The target is a bacterial DndE family protein.

Target sequence: MNYLPNEIVLSVKTTHKFSYIKQKVGITPNIMARIAILKALELDLKPSNLETPESLNQKIPRDIAFGDYSDIFNFGIKEYIDNHSYTGDITELITNLIETGSYKIGNFKKYQDLETSL

Starting minibinder: QRVEYLIAILALRLLRRILRRRRRRRREEDDDEDDEDEGSEEHAEAKLEEAVEELEDDDDGDDRDFSRMVKYYTRRLLRMAKR

The predicted pose of the binder on its target:
């Protein structure tokens, strides 16, 4: 079953953070979203413990967001949903996963800082 | 490229976490088996290698998807490590 929505949505805060990272390091927001989601899924936090946005901003189409990695994201999100008996909106879940991963990664100015934070 | 390497590492870490969780849940449900595992220390490389070895013998669709992903990301890491 495909769990990936037609688009993912970033908070205002995360949109600004990923834009800053792109400026400093050259990693695009869609790639940073992938890293954030994988980090958040690894943490396996209860839905109630995920960071939630105050406001939403950037939308990224599914194909751009996940690229050639749809299989791992679909599998990981399915597993998360099953493990936590999540019944809410999946687009919202992904936004919260990104917010959580973005928070854990923190701000950085060099690629090496990203590797260290993970 | 370095970003691809990082994504492959994170994907494999997630898969290993999922495998560990599924095996822990299975042990908790099994009444007939001694759950004391001498090698139950968290050995990331050994656990991943076990998953790769199981790929060729598995006909379950969900386990086949898991196995395919482990193979794929392991090969990406090996290619990038040769640099």
């Amino acid at each position: 079953m495909n769990y990936l929505p037609n688009e993912i949505v970033l908070s205002v805060k995360t949109t600004h953070k990923f834009s800053y990272i792109k400026q400093k390091v050259g990693i695009t927001p869609n790639i940073m979203a992938r890293i954030a989601i994988l980090k958040a899924l690894e943490l396996d936090l209860k839905p109630s413990n995920l960071e939630t946005p105050e406001s939403l901003n950037q939308k990224i189409p599914r194909d751009i967001a996940f690229g050639d990695y749809s299989d791992i994201f679909n599998f990981g999100i399915k597993e998360y949903i099953d493990n936590h008996s999540y019944t809410g909106d999946i687009t919202e879940l992904i936004t919260n996963l990104i917010e959580t991963g973005s928070y854990k990664i923190g701000n950085f100015k060099k690629y090496q800082d990203l590797e260290t934070s993970l | 490229q370095r970003v691809e390497y990082l994504i492959a590492i994170l994907a494999l870490r997630l898969l290993r976490r999922i495998l560990r969780r599924r095996r822990r849940r299975r042990r908790e449900e099994d009444d007939d088996e001694d759950d004391e595992d001498e090698g139950s220390e968290e050995h990331a490389e050994a656990k991943l290698e076990e998953a790769v070895e199981e790929l060729e013998d598995d006909d379950d669709g969900d386990d086949r998807d898991f196995s395919r992903m482990v193979k794929y990301y392991t090969r990406r890491l090996l290619r990038m490590a040769k640099r």

All structures and outcomes here are computed predictions, and none has been checked by experiment.

The first trial is R13V, in the binder's first helix. Arg13 forms a salt bridge with target Glu42 and a hydrogen bond to the backbone of Leu118, while sitting near the like-charged Lys39. The R13V variant shows far poorer predicted binding. The model cannot place it reliably, so there are no new contacts to read, but a short, nonpolar valine could supply neither polar interaction.

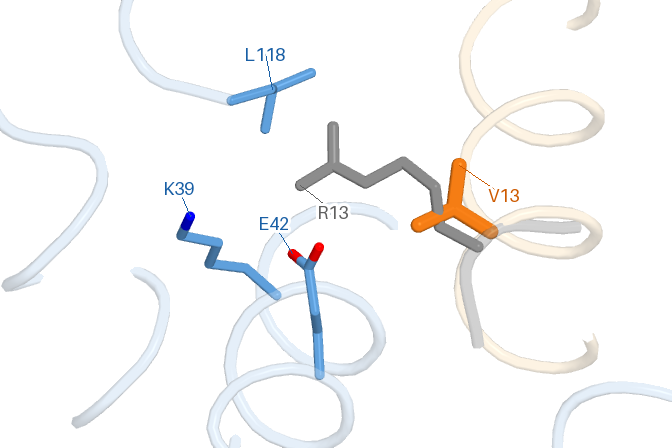
R13V beside target Lys39, Glu42 and Leu118, with the old side chain gray, the new one orange and target residues blue. Here and below, any dashes link polar atoms that lie close in one sampled model; some don't hold up in repeat predictions, and the text doesn't count them.

Next is L6M, where the binder's leucine rests against target Leu114 and Leu118. Checked in silico, it looks like a downgrade. Methionine keeps both partners and also reaches Tyr111 and Glu115, but hydrogen bonds to target Tyr69 and Asp71 disappear elsewhere. A compact, branched side chain may suit this spot better than a long, flexible one.

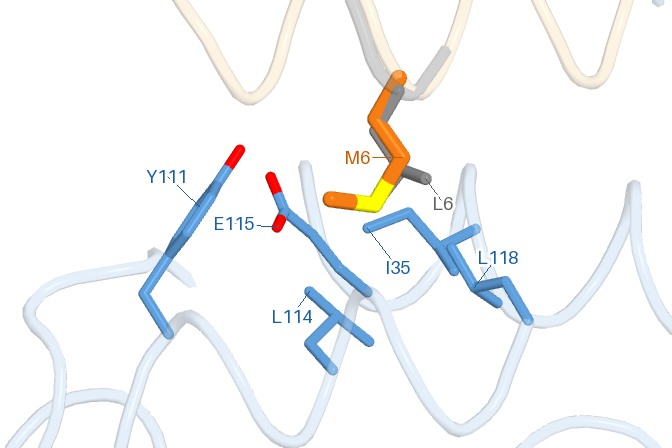
L6M with target Ile35, Tyr111, Leu114, Glu115 and Leu118.

E4L/A11P/L15E changes three residues of the first helix. Glu4 hydrogen-bonds to target Tyr69, Ala11 touches Ile72, and Leu15 lies against Ile72 and Phe75. The variant's affinity is estimated to be far lower than that of the running best, still the starting design. No dependable binding arrangement emerges. Proline in mid-helix and a charge against a hydrophobic patch are both plausible culprits, though the trial cannot separate them.

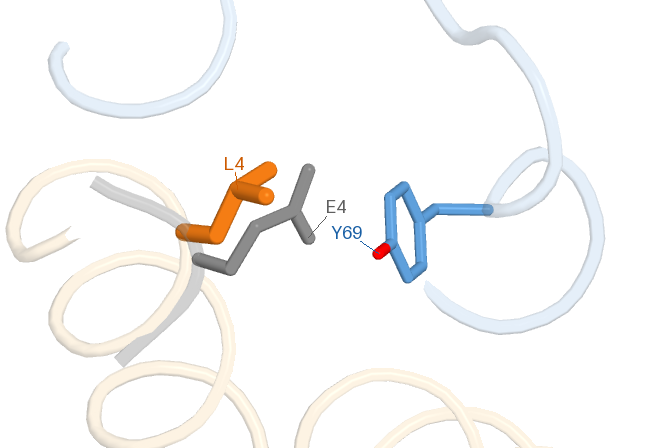
The E4L edit and target Tyr69.

In R2S/V3Y/L15N, binder Arg2 starts out against target Tyr111, with a backbone hydrogen bond to it and a salt bridge to Glu115. Val3 touches Ile27 and Ile31, and Leu15 covers Ile72 and Phe75. The edits are predicted to loosen the binder's grip greatly. Ser2 keeps only Tyr111, Tyr3 keeps only Ile31, and Asn15 has no lasting partner. Lost hydrophobic packing is a likely cause, but no single edit can be blamed.

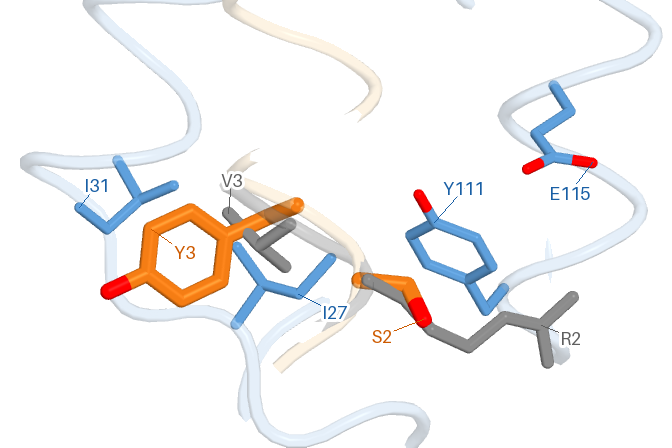
V3Y and R2S with target Ile27, Ile31, Tyr111 and Glu115.

V3I/E4I/L15M revisits the binder residues facing target Ile27 and Ile31 (Val3), Tyr69 (Glu4), and Ile72 and Phe75 (Leu15). The modelled interface is plausibly much less stable. Ile3 loses Ile27, Ile4 only grazes Tyr69, and Met15 loses Ile72, while the third helix also sheds contacts. All three replacements are hydrophobic, which suggests that shape matters here as well as greasiness.

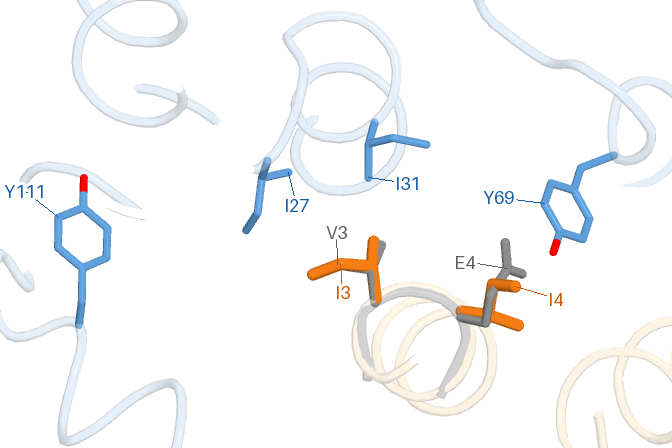
V3I and E4I with target Ile27, Ile31, Tyr69 and Tyr111.

I18T/R22E/R25A moves further along the first helix. Ile18 lies on target Phe75 and Glu79, Arg22 pairs with Glu79, and Arg25 hydrogen-bonds to Asn83. Compared with the running best, the set is predicted to preserve affinity. The binder shifts, and Thr18 keeps both partners while adding a hydrogen bond to Glu79. Glu22 and Ala25 make no regular contact, so the arginines' links seem dispensable, or at least replaceable. The starting design stays.

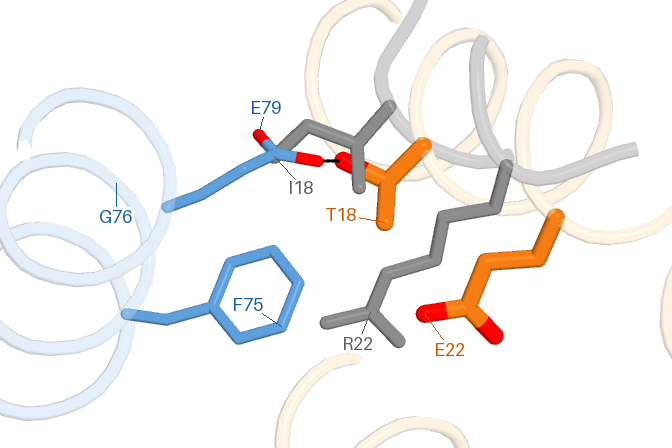
I18T and R22E with target Phe75, Gly76 and Glu79.

Y5R replaces a binder tyrosine that has no consistent contact with the target. The variant shows better predicted binding and becomes the running best. Arg5 only brushes target Glu115, though their opposite charges may help. Elsewhere, binder Arg17 settles against Glu42 and hydrogen-bonds to its backbone, and Arg13 is no longer close to Lys39. The benefit may therefore be partly indirect.

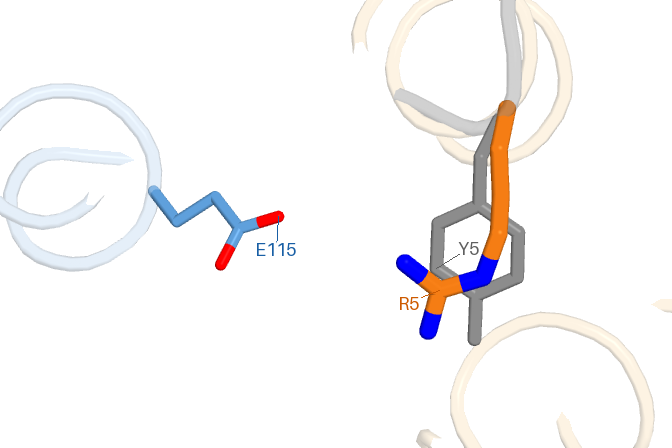
Y5R and target Glu115.

Q1H, made with Arg5 in place, alters the binder's first residue, which has no regular target partner. In silico it looks like a wash, and it is not kept. Histidine finds no partner either, as might be expected at a loose chain end, while binder Val3 trades target Ile31 for Tyr111.

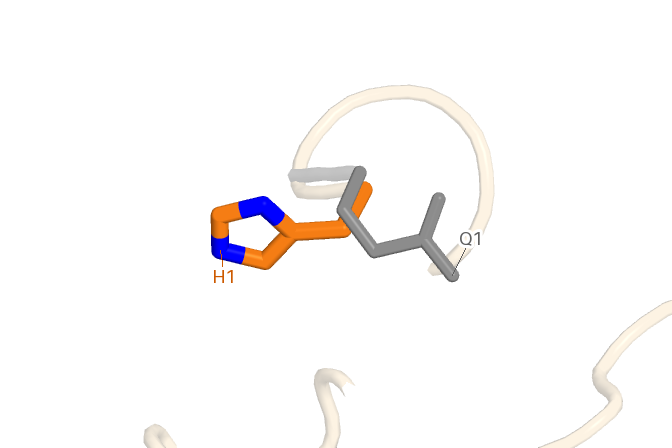
Q1H, with no target residue near enough to be drawn.

R2L tests the binder arginine that contacts target Tyr111 and forms a salt bridge with Glu115. Affinity is estimated to be close to that of the running best, so Arg2 stays. Leucine gives up the salt bridge but retains the packing and the backbone hydrogen bond to Tyr111. The charge at this position appears to add little.

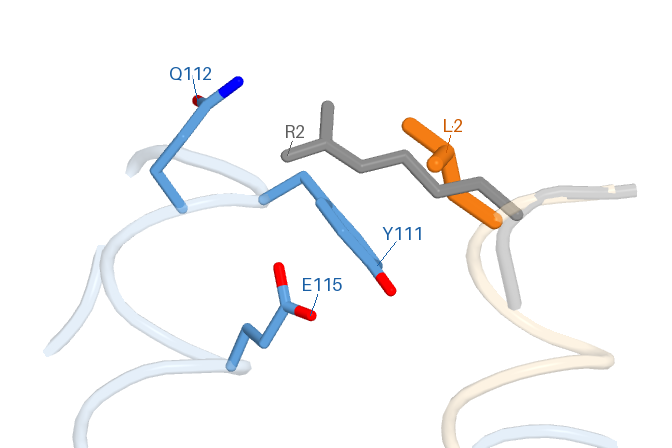
R2L with target Tyr111, Gln112 and Glu115.

T74I is in the binder's third helix, where Thr74 sits against target Asp71 and Phe75 in the running best. The edit loosens the predicted grip. Ile74 has no sustained target contact, and binder Ser67 and Val70 both come away from Tyr69. The larger, wholly nonpolar side chain may fit poorly beside the aspartate and unseat this helix.

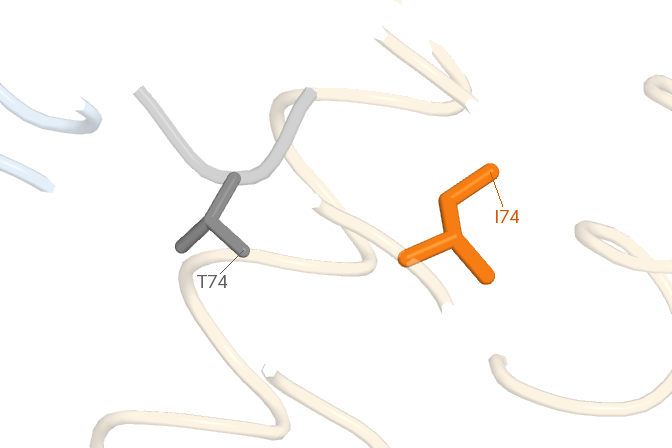
T74I, with the old binder overlaid on the new pose and no target residue close enough to draw.

R2N/V3P/L6V returns to the start of the first helix, where Arg2 meets target Tyr111 and Glu115, Val3 meets Ile31, and Leu6 meets Leu114 and Leu118. The modelled interface is plausibly as stable as before, and the edits are not carried forward. Asn2 retains the backbone hydrogen bond, Pro3 touches Ile31 and Tyr111, and Val6 adds Ile35 to the two leucines. Proline is generally easier to accommodate in a helix's first turn, and valine keeps position 6 branched and hydrophobic.

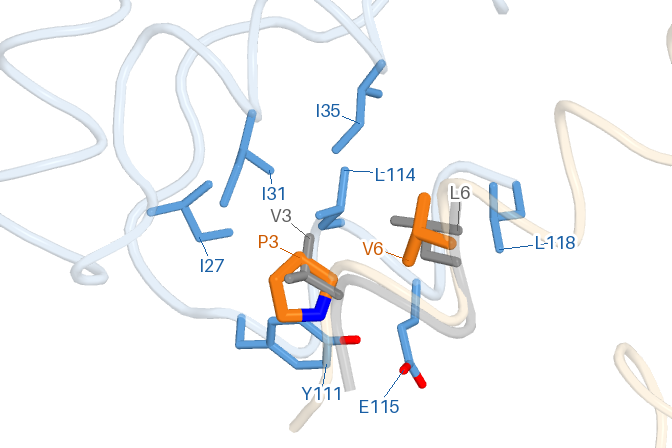
L6V and V3P with target Ile27, Ile31, Ile35, Tyr111, Leu114, Glu115 and Leu118.

L6N again replaces the binder leucine lying on target Leu114 and Leu118. Compared with the running best, it is predicted to reduce affinity. Asparagine hydrogen-bonds to Tyr111 and Glu115 but loses Leu114, and binder Leu10 loses Ile35. The new polar contacts apparently do not repay the lost hydrophobic packing.

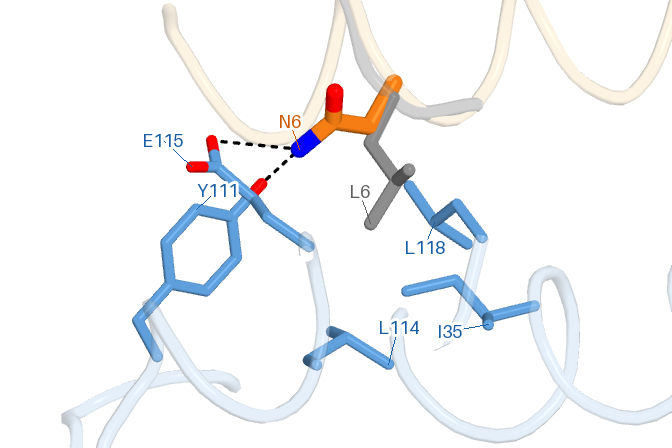
L6N with target Ile35, Tyr111, Leu114, Glu115 and Leu118.

L14R edits the middle of the first helix, where Leu14 rests on target Leu41. The variant shows much poorer predicted binding. Arg14 leaves Leu41 for a salt bridge with Glu42 and a hydrogen bond to the Leu118 backbone, and binder Arg2 loses Tyr111. The charge probably cannot stay in the hydrophobic site, and reaching polar partners disturbs the helix's seating.

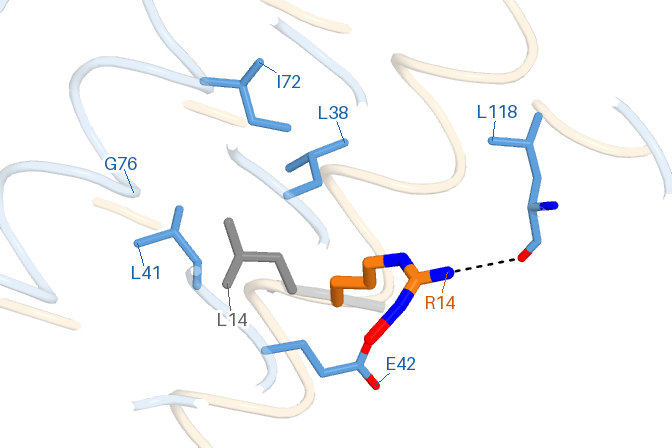
L14R with target Leu38, Leu41, Glu42, Ile72, Gly76 and Leu118.

R17A/F66L/S67A spans two binder helices. Arg17 lies against target Glu42 and hydrogen-bonds to its backbone, while Ser67 touches Tyr69 and Phe66 just skims it. Checked in silico, the set looks like an even trade and is left behind. Neither alanine holds a contact, but Leu66 reaches Phe75 and binder Arg13 forms a salt bridge with Glu42. These gains may offset the losses.

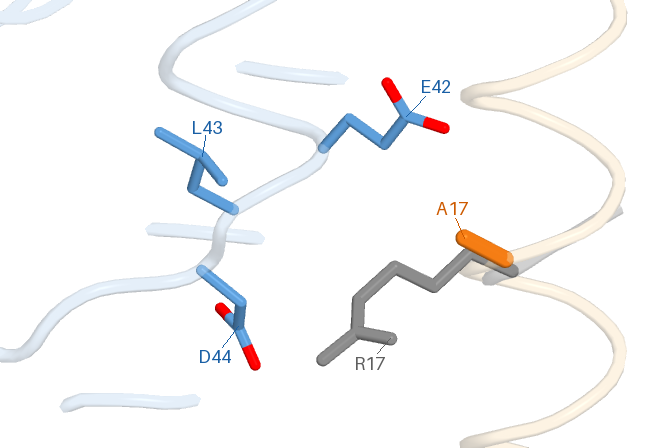
R17A with target Glu42, Leu43 and Asp44.

R5N replaces the binder arginine that lightly touches target Glu115. Affinity is estimated to be far lower than that of the running best. Asn5 has no stable contact, binder Arg17 loses its hydrogen bond to Glu42, and Ser67 and Val70 leave Tyr69. Arginine outdoes both tyrosine and asparagine here, consistent with a useful positive charge, although so faint a contact hardly explains the size of the drop.

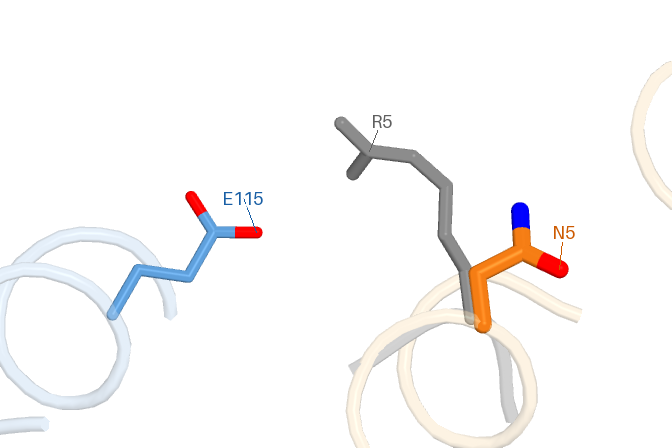
R5N and target Glu115.

S67L/L78A/A81L lies entirely in the third helix. Ser67 touches target Tyr69, Leu78 touches Phe75, and Ala81 has no regular partner. The edits tighten the predicted grip, and all three join Arg5 in the running best. Leu67 covers both Asp68 and Tyr69, Ala78 still meets Phe75, and Leu81 grazes it. Binder Lys71 also gains a hydrogen bond to the Asp68 backbone. The helix may sit more snugly, but the credit belongs to the set.

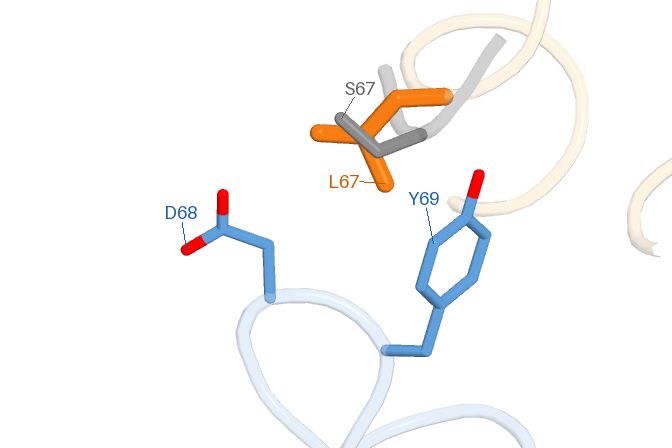
S67L with target Asp68 and Tyr69.

E4A trims the binder glutamate that hydrogen-bonds to target Tyr69. The modelled interface is plausibly just as stable, and Glu4 stays. Alanine makes only glancing contact with the tyrosine, so the hydrogen bond seems to contribute little. Its loss alone is unlikely to explain the earlier drops in variants that changed position 4.

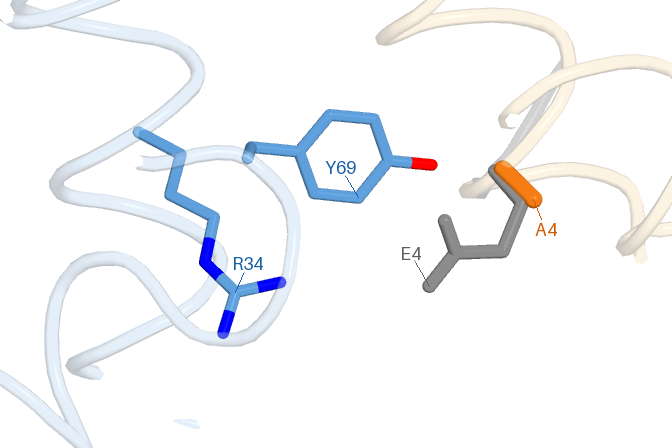
E4A with target Arg34 and Tyr69.

The best design overall carries Y5R/S67L/L78A/A81L. It has a confidently modelled interface and is predicted to bind far better than the start.

Final sequence: QRVERLIAILALRLLRRILRRRRRRRREEDDDEDDEDEGSEEHAEAKLEEAVEELEDDDDGDDRDFLRMVKYYTRRLARMLKR

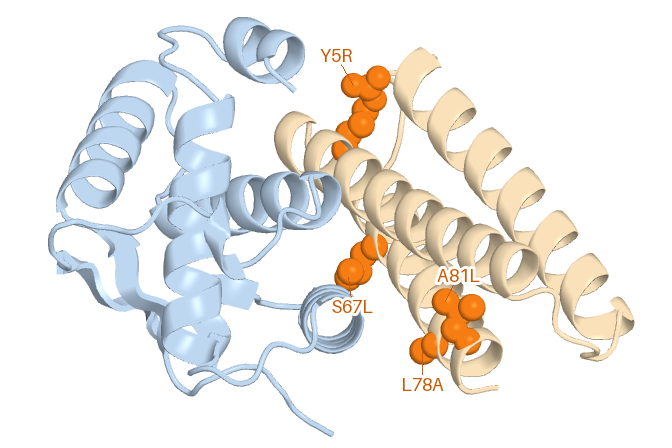
The final complex, with the target pale blue, the binder pale orange and side chains that differ from the start as orange spheres.

The predictions favor a binder that lays a hydrophobic stripe along this target. In the first helix, Val3 meets target Ile27 and Ile31, Leu6 meets Leu114 and Leu118, Leu10 meets Ile35 and Leu38, Leu14 meets Leu41, and Leu15 meets Ile72 and Phe75. Position 6 does best with a branched hydrophobic side chain, and position 14 prefers leucine to arginine. Leu15 also looks worth keeping, although it was only changed alongside other residues.

Beside that stripe, the predictions favor arginine at binder position 5, which forms a salt bridge with target Glu115 in the final model, and at 13, which reaches the Leu118 backbone. In the third helix they favor threonine over isoleucine at 74, against target Asp71, Ile72 and Phe75, and the combination of Leu67, Ala78 and Leu81. Binder positions 1, 2 and 4 tolerate the single changes tried, and the arginines at 17, 22 and 25 can be replaced as part of larger sets.

The changes to avoid, by these predictions, are polar or charged residues in the hydrophobic stripe, short uncharged replacements for Arg5 or Arg13, and probably proline in mid-helix. An added hydrogen bond or salt bridge is a poor trade here when it costs hydrophobic packing.